# Reading an Interface Change by Change: a Minibinder on an AraC/XylS-Type Domain

## The problem this site poses

The target is an HTH araC/xylS-type domain-containing protein from Eubacteriales; the chain used here may be one domain of it. Proteins of this family are typically DNA-binding transcription regulators.

Target sequence: MEWLDKMNDAIRYIENHIEEKIDFTTVAHIACCSLSRFQRMFTFVTDITIAEYVRCRRMSLSACELLNSDIKIIELAIKYGYESPEAFTREFQAFHGVSPTSVRKLGIHNNFPPISFEITINGGNFNM

The binder is a minibinder of 64 residues, and it starts like this.

Starting binder sequence: MSDIFDILERAERRGSYYKEIKKDKKGIYYELPVELDDEGRFLYIRINGANEDSALVKRLRRRR

The site asks for three kinds of chemistry at once. On the target's helices, Arg37 and Arg40 carry positive charge beside greasy residues such as Trp3, Met41, Phe44 and Val45. Nearby, Asp47 and Glu52 are acidic. Then comes a strand, target residues 116 to 123, whose backbone is open to pairing with another strand.

The starting binder answers each in turn. Its helix 1 offers the acids Asp3, Asp6 and Glu9 to the arginines and sets Ile4, Phe5 and Leu8 against the greasy patch. Its strand 3 pairs backbone to backbone with the target strand through Phe42, Tyr44, Arg46 and Asn48. Its helix 2 adds Ala55, Leu56, Arg59 and Leu60 around the remaining edge.

Everything below, structures and outcomes alike, is what a structure prediction model leads us to expect; nothing has been measured, and real binding may differ.

Each trial alters the incumbent, the best design so far. A change is carried forward only if the new design is predicted to beat it. The starting binder is the first incumbent.

## Trial 1: Tyr44Trp and Arg46Gly

The model suggests that Tyr44Trp with Arg46Gly leaves affinity for the target lower than before, so the incumbent stays. Both positions lie on strand 3. In the incumbent, Tyr44 pairs through its backbone with target Thr120 and rests on Asn122, while Arg46 pairs with Glu118 and adds a salt bridge to it. The model places neither new residue with confidence, so there are no new contacts to compare. Glycine has no side chain to replace arginine's charge, which may contribute to the loss, but the pair cannot be separated.

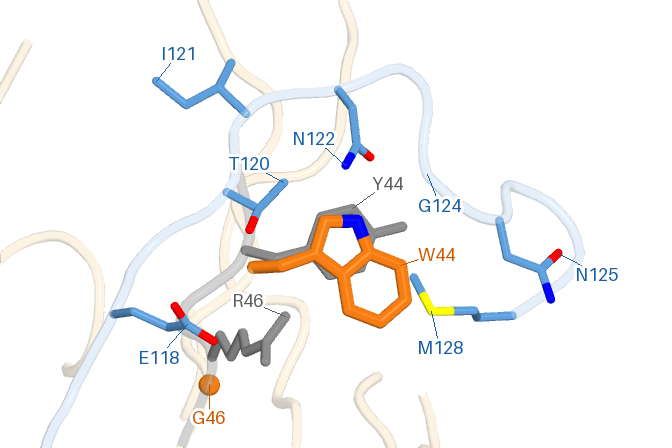
Close-up of Tyr44Trp and Arg46Gly near target residues Glu118, Thr120 and Asn122, with the old side chains gray, the new ones orange and the target's residues blue. Here and below, any dashes link polar atoms that lie close in one sampled model; the text follows the consensus of the predictions, so the two can differ.

## Trial 2: Asn51Thr and Ala55Pro

The predicted outcome of Asn51Thr with Ala55Pro is no real change in binding to the target, and the incumbent is kept. Asn51, in a loop, has only marginal contact with target Asn111 and Pro113. Thr51 hydrogen-bonds to the backbone of Asn111 and sits against Pro113. On helix 2, Ala55 touches Phe95; Pro55 instead meets Cys56 and Phe112. These local gains look favorable, yet the contacts don't explain why they bring no predicted benefit.

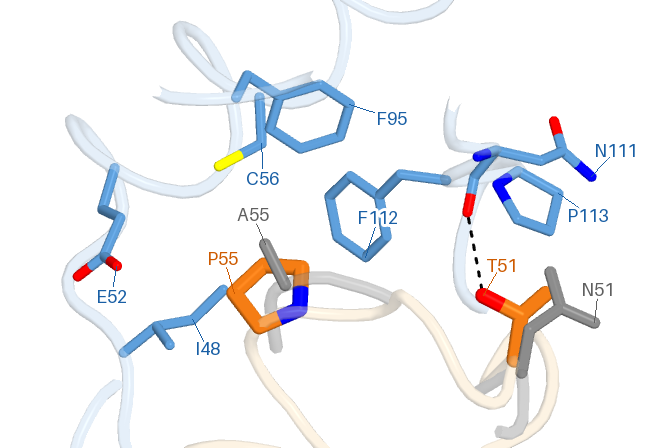
Close-up of Asn51Thr and Ala55Pro near target residues Asn111, Phe112 and Pro113, with the old binder laid onto the new pose.

## Trial 3: Asp3Glu and Arg46Asn

For Asp3Glu with Arg46Asn, predicted affinity is marked down, and the incumbent stays. Asp3, in the loop before helix 1, forms a salt bridge with target Arg37; Glu3 keeps the charge but finds no steady partner. On strand 3, Asn46 keeps the backbone pairing with Glu118 and its side chain hydrogen-bonds to Glu118 and Thr120. What it cannot supply is arginine's positive charge. Losing salt bridges at both positions may account for the result, though the trial doesn't show which matters more.

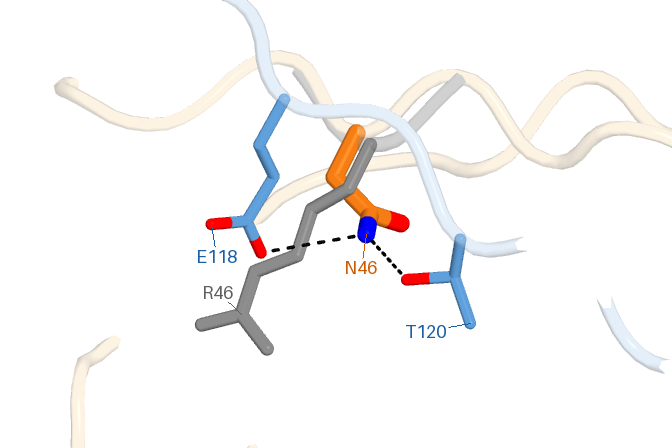
Close-up of Arg46Asn near target residues Glu118 and Thr120.

## Trial 4: Phe42Val and Asn48Glu

The model suggests that Phe42Val with Asn48Glu leaves affinity for the target about where it was; the incumbent is retained. Both residues are on strand 3, and both keep their backbone pairing, with target Asn122 and Ser116 respectively. Val42 gives up the packing of Phe42 on Phe126. Glu48 replaces a hydrogen bond to Glu118 with a like charge close by, which should be unhelpful. The preserved backbone pairing may be what keeps the design level.

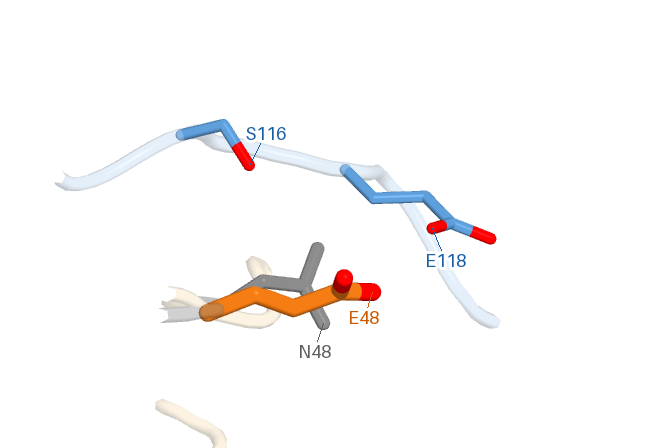
Close-up of Asn48Glu near target residues Ser116 and Glu118.

## Trial 5: Ile45Pro and Leu60Phe

The predicted outcome of Ile45Pro with Leu60Phe is a loss of binding to the target, so neither change is carried forward. Ile45, in the middle of strand 3, packs against target Phe117; Leu60, on helix 2, lies against Asp47. Neither replacement is placed confidently. Proline lacks the backbone NH that strands use for hydrogen bonding, so Ile45Pro is a plausible source of trouble, but the trial cannot clear Leu60Phe.

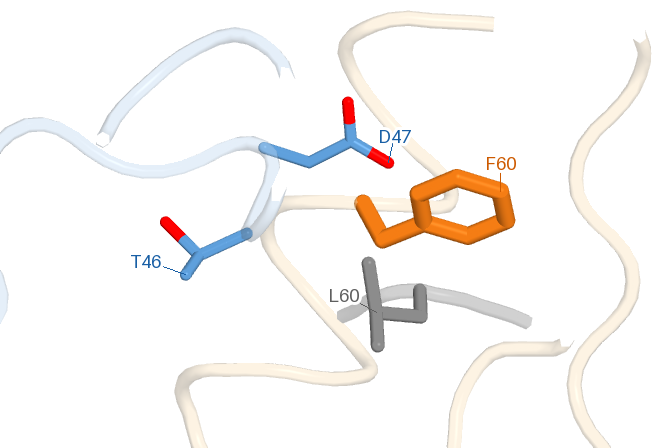
Close-up of Leu60Phe near target residues Thr46 and Asp47.

## Trial 6: Glu31Asp

For Glu31Asp, predicted affinity is marked level with the incumbent, which remains in place. Glu31, on strand 2, hydrogen-bonds through its side chain to target Thr120. Aspartate has the same charge on a shorter side chain, and only a marginal contact with Thr120 is left. Elsewhere, Ile7 gains packing on Trp3 and Asn51 gains a hydrogen bond to the backbone of Asn111, while Leu56 loses Phe112. The hydrogen bond from Glu31 probably contributes little by itself, or the gains offset it.

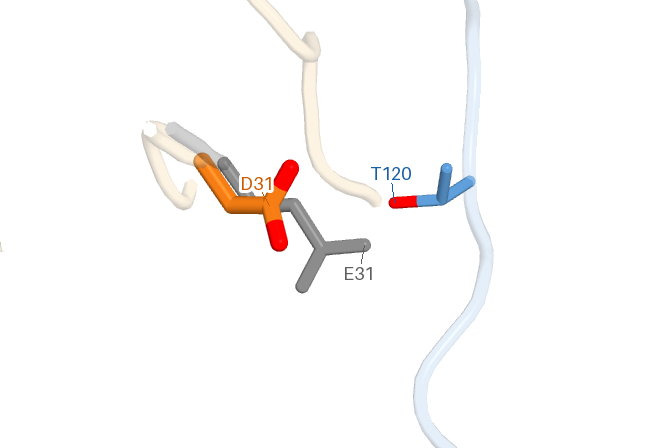
Close-up of Glu31Asp near target residue Thr120.

## Trial 7: Tyr18Arg and Arg41Asn

The model suggests that Tyr18Arg with Arg41Asn leaves affinity for the target essentially unchanged, and the incumbent holds. Tyr18, on strand 1, has no steady contact with the target, and neither does Arg18. Arg41, on strand 3, packs on target Ile121 without pairing its charge; Asn41 still packs there and also reaches Gly123. Since no salt bridge is given up at position 41, a neutral residue may serve just as well.

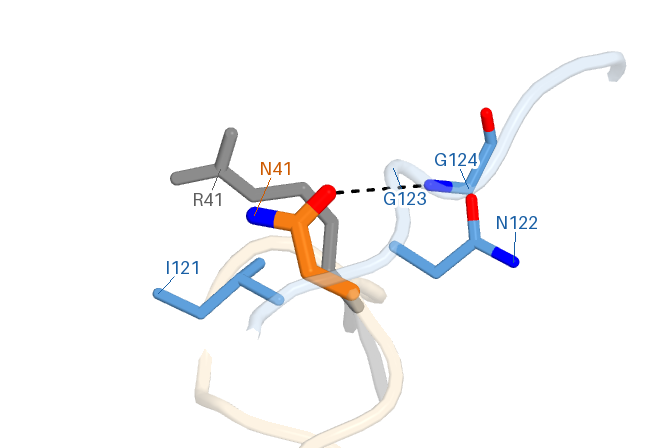
Close-up of Arg41Asn near target residues Ile121, Asn122 and Gly123.

## Trial 8: Arg59Trp

The predicted outcome of Arg59Trp is no real change in binding to the target, so the incumbent keeps its arginine. Arg59, on helix 2, forms a salt bridge with target Glu52. Trp59 leaves that acid and packs on Glu91, Ala94 and Phe95, while the binder's Arg64 takes up the salt bridge with Glu52. One kind of contact seems to be traded for another: aromatic surface for charge, with the charge partly made good from elsewhere.

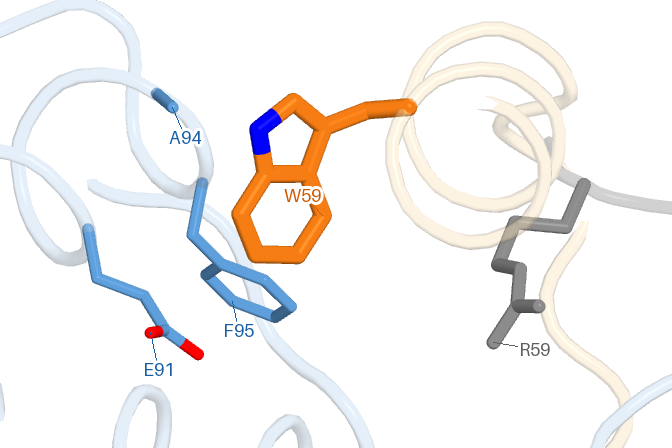
Close-up of Arg59Trp near target residues Glu91, Ala94 and Phe95, with the old binder laid onto the new pose.

## Trial 9: Phe42Met and Tyr44Phe

For Phe42Met with Tyr44Phe, predicted affinity is marked flat, and the incumbent stands. Both strand 3 positions keep their backbone pairing, 42 with target Asn122 and 44 with Thr120. Met42 loses the packing on Phe126. Phe44 still lies against Asn122 as the tyrosine does, which suggests that the ring, more than its hydroxyl, makes the contact there.

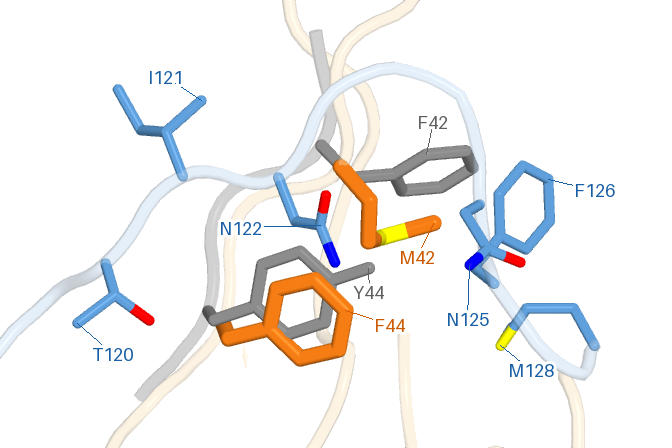
Close-up of Phe42Met and Tyr44Phe near target residues Thr120, Asn122 and Phe126.

## Trial 10: Ile4Phe and Glu9Tyr

The model suggests that Ile4Phe with Glu9Tyr leaves affinity for the target roughly as it was, so the incumbent is unchanged. Both are on helix 1. Ile4 packs on target Trp3, and the larger Phe4 also reaches Met1 and Ile119. Glu9 has salt bridges with Arg37 and Arg40; the uncharged Tyr9 keeps only packing on Arg40. The binder also shifts in its pose, and Asp3 loses its salt bridge with Arg37. Added greasy contact may be balancing lost charge pairing, but the shift blurs the comparison.

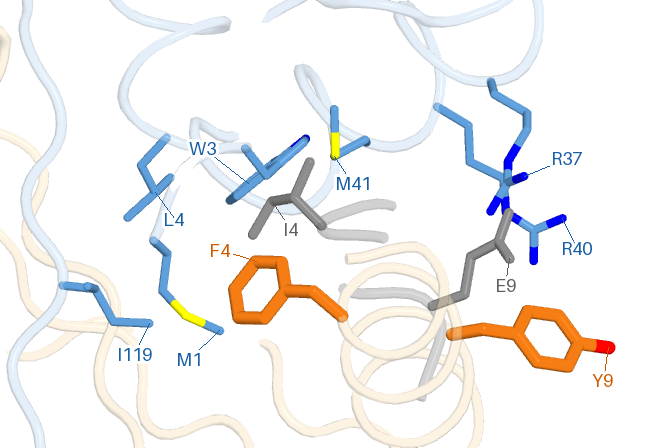
Close-up of Ile4Phe and Glu9Tyr near target residues Trp3, Arg37 and Arg40.

## Trial 11: Lys19Arg

The predicted outcome of Lys19Arg is no real change in binding to the target, and the incumbent keeps its lysine. Lys19, on strand 1, has no steady contact in the incumbent. Arg19 forms a salt bridge with target Asp47 and a hydrogen bond to the backbone of Phe44. That is sensible chemistry, positive against negative, yet it brings no predicted gain, and the contacts don't say why. A new contact in a model is not automatically a better binder.

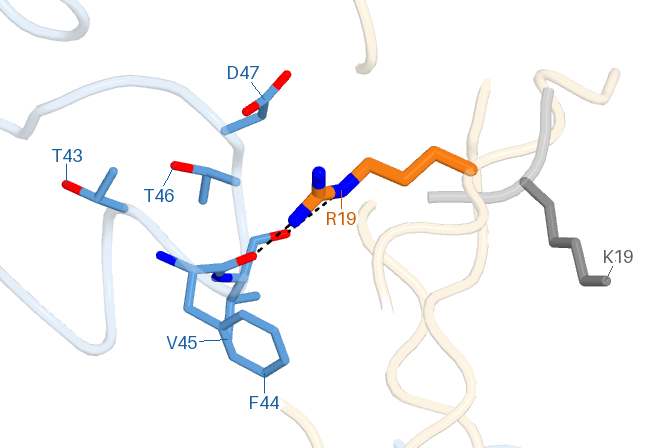
Close-up of Lys19Arg near target residues Phe44 and Asp47, with the old binder laid onto the new pose.

## Trial 12: Phe42Leu and Leu56Ala

For Phe42Leu with Leu56Ala, predicted affinity is marked unchanged, and the incumbent remains. On strand 3, Leu42 keeps both the backbone pairing with target Asn122 and the packing on Phe126. On helix 2, Leu56 packs on Ile48 and Phe112, whereas Ala56 is too small to hold a steady contact. One would expect that to cost something; the contacts don't show what makes up for it.

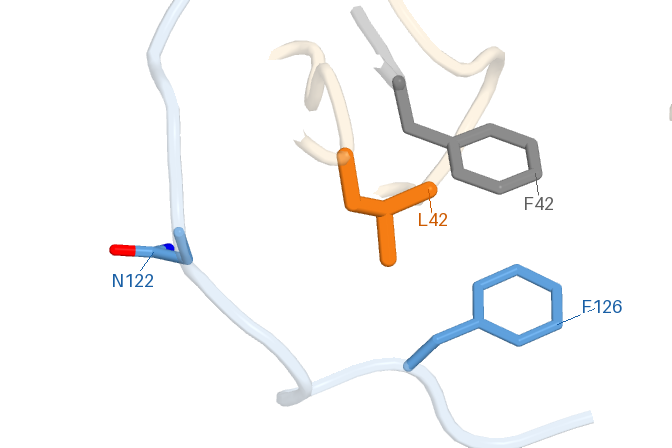
Close-up of Phe42Leu near target residues Asn122 and Phe126.

## Trial 13: Lys26Tyr and Ala55Ser

The model suggests that Lys26Tyr with Ala55Ser leaves affinity for the target where it was, and the incumbent is kept. Position 26, in a loop, is clear of the target before and after. On helix 2, Ala55 touches Phe95, and the more polar Ser55 has no steady contact. The pose shifts again: Leu56 exchanges Phe112 for Phe95 and Asn110, Val57 gains Ile48, and Asp3 loses Arg37. These rearrangements may simply cancel out.

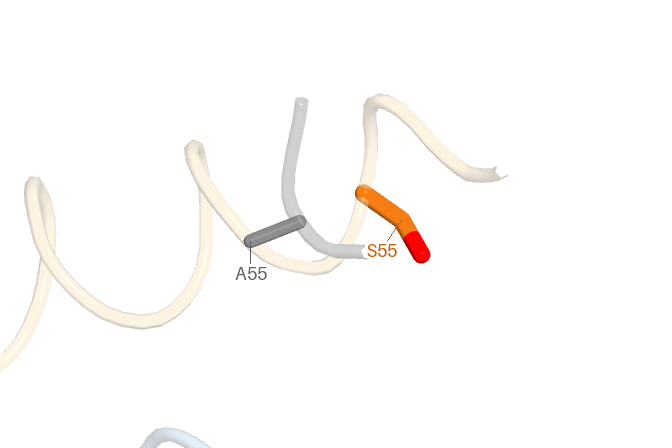
Close-up of Ala55Ser with the old binder laid onto the new pose; no target residue is close enough to be drawn.

## Trial 14: Phe5Tyr and Leu56Met

The predicted outcome of Phe5Tyr with Leu56Met is a gain in binding to the target, and this design becomes the incumbent. Phe5, on helix 1, packs on target Cys33, Arg37 and Met41. Tyr5 keeps all three, adds Met7, and hydrogen-bonds to the backbone of Ala31. Met56, on helix 2, holds the same partners as leucine, Ile48 and Phe112. Tyrosine's combination of ring and polar hydroxyl may suit this pocket, but the changes arrive together and neither can be given sole credit.

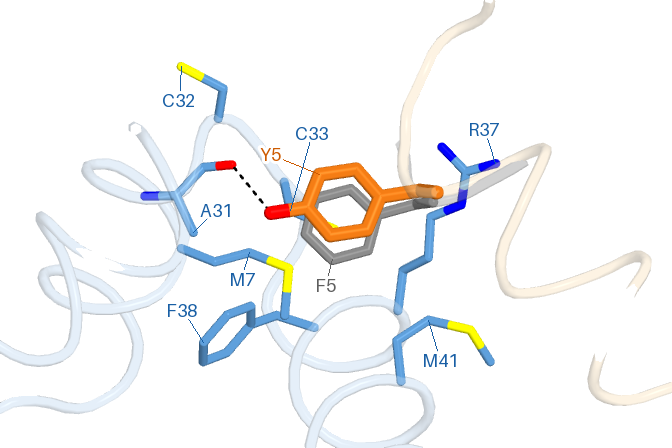
Close-up of Phe5Tyr near target residues Ala31, Cys33, Arg37 and Met41.

## Trial 15: Asn51Thr and Ala55Pro

This is the pair from Trial 2, now made on a binder carrying Tyr5 and Met56. For Asn51Thr with Ala55Pro, predicted affinity is marked up, and the pair joins the incumbent. Thr51 again hydrogen-bonds to the backbone of target Asn111 and packs on Pro113. Pro55 again meets Cys56 and Phe112, and now Ile48 too. Farther away, Tyr30 gains a hydrogen bond to the backbone of Thr46, while Ile45 loses its packing on Phe117. The background evidently matters in the model, though the contacts don't settle how.

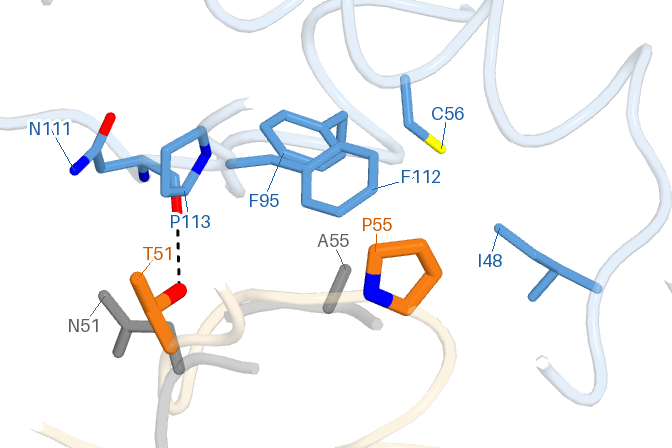
Close-up of Asn51Thr and Ala55Pro near target residues Ile48, Asn111, Phe112 and Pro113.

## Trial 16: Ile4Val and Ile28Met

The model suggests that Ile4Val with Ile28Met leaves affinity for the target lower than before, so both changes are dropped. On helix 1, Ile4 packs on target Trp3 and Leu4; the smaller Val4 keeps only Trp3. Position 28, on strand 2, has no steady contact either way. Met56 also loses its packing on Thr46. Reduced greasy surface at position 4 may be part of the cause, but an indirect effect of Ile28Met cannot be excluded.

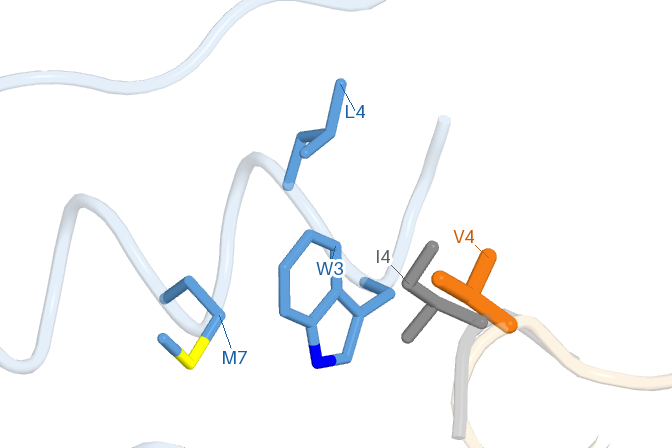
Close-up of Ile4Val near target residues Trp3 and Leu4.

## Trial 17: Phe42Tyr

The predicted outcome of Phe42Tyr is a gain in binding to the target, and Tyr42 enters the incumbent. This single change is on strand 3, where the backbone pairing with target Asn122 continues. The packing on Phe126 is lost, and the new hydroxyl has no target partner of its own. Gains appear elsewhere: Asp3 recovers its salt bridge with Arg37, Tyr5 packs on Trp3, and Tyr30 hydrogen-bonds to Asp47. The contacts at position 42 itself don't explain the improvement.

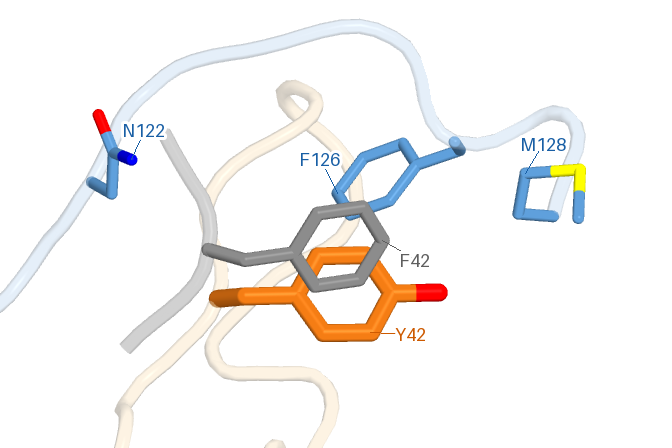
Close-up of Phe42Tyr near target residues Asn122 and Phe126.

## Trial 18: Asp37Leu

For Asp37Leu, predicted affinity is marked down, and the incumbent keeps its aspartate. Position 37 is in a loop and has no steady contact with the target as either residue. The visible difference is next door, where the binder's Leu36 loses its packing on target Ile121. Swapping a charged loop residue for a greasy one may disturb the loop that presents Leu36.

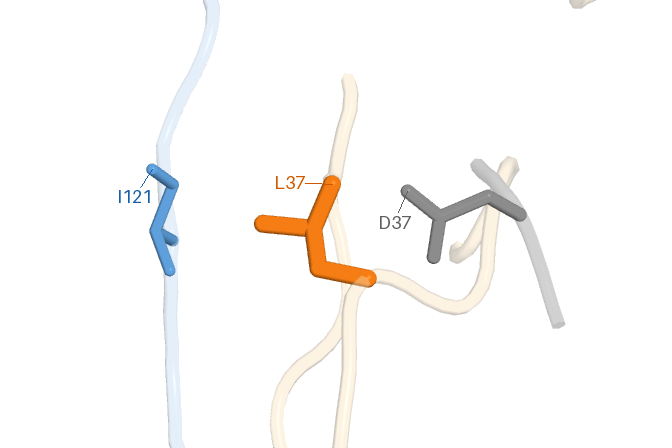
Close-up of Asp37Leu near target residue Ile121, with the old binder laid onto the new pose.

## Trial 19: Tyr17Val

The model suggests that Tyr17Val leaves affinity for the target far lower than before, and the incumbent stays as it was. Tyr17, in a loop, packs on target Phe44; Val17 hardly reaches it. Ala11 moves onto Phe44, but Leu8 comes off it, and Tyr30 exchanges its hydrogen bond to Asp47 for contacts with Thr46. The loss of a broad aromatic side chain facing another aromatic is a likely reason for so large a drop.

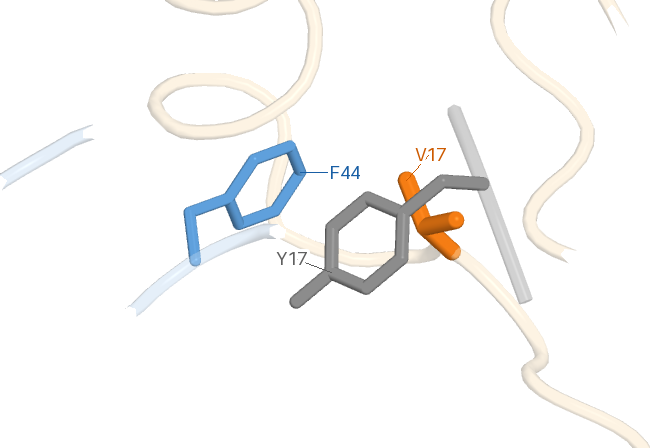
Close-up of Tyr17Val near target residue Phe44.

## The overall best design

The best design is the incumbent from Trial 17. It carries five changes from the start: Phe5Tyr, Phe42Tyr, Asn51Thr, Ala55Pro and Leu56Met. It is predicted to bind far better than the starting binder, and the model is confident of its interface.

Final binder sequence: MSDIYDILERAERRGSYYKEIKKDKKGIYYELPVELDDEGRYLYIRINGATEDSPMVKRLRRRR

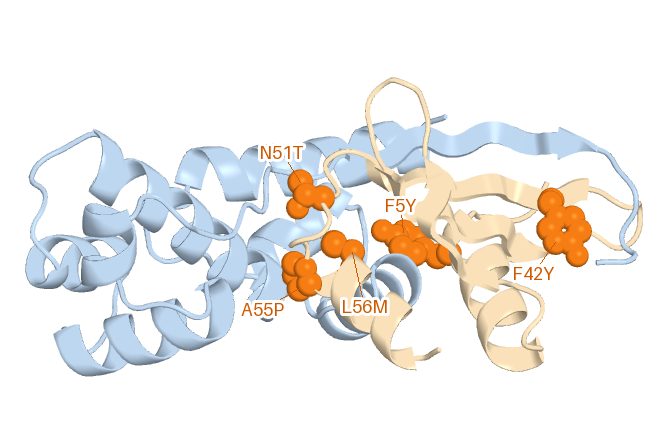
The whole final complex, with the target pale blue, the binder pale orange and the side chains that differ from the start shown as orange spheres.

## What this target wants from a binder

The predictions favor a binder that matches charge on the helices, fills the greasy patch and pairs with the target strand.

Position 17 gives the clearest lesson: keep a tyrosine there against target Phe44, and avoid the small valine. On helix 1, position 5 seems to suit tyrosine, which combines packing with a hydrogen bond, although its gain came with Leu56Met. Position 4 wants greasy bulk: phenylalanine held level in a pair, while valine was part of a losing one. Acids at 3, 6, 9 and 12 face Arg37 and Arg40 in the final model. Aspartate is the safer choice at 3, since glutamate there belonged to a losing pair, but the charge at 9 may be replaceable.

On strand 3, protect the backbone pairing at 42, 44, 46 and 48. Position 42 tolerates several greasy side chains, and tyrosine is the one predicted to improve binding by itself. Arginine is favored at 46 opposite Glu118, as both glycine and asparagine appeared in losing pairs. Proline at 45 is best avoided, with the same reservation.

Around helix 2, threonine at 51 and proline at 55 are favored together, but only once Tyr5 and Met56 are present. Methionine at 56 keeps greasy contact with Ile48 and Phe112. Basic residues at 19, 59 and 63 suit Asp47 and Glu52, though tryptophan at 59 did as well as arginine.

Finally, look beyond direct contacts. Asp37 touches nothing on the target, yet leucine there is predicted to weaken binding, so loops that support the interface deserve the same care as the residues within it.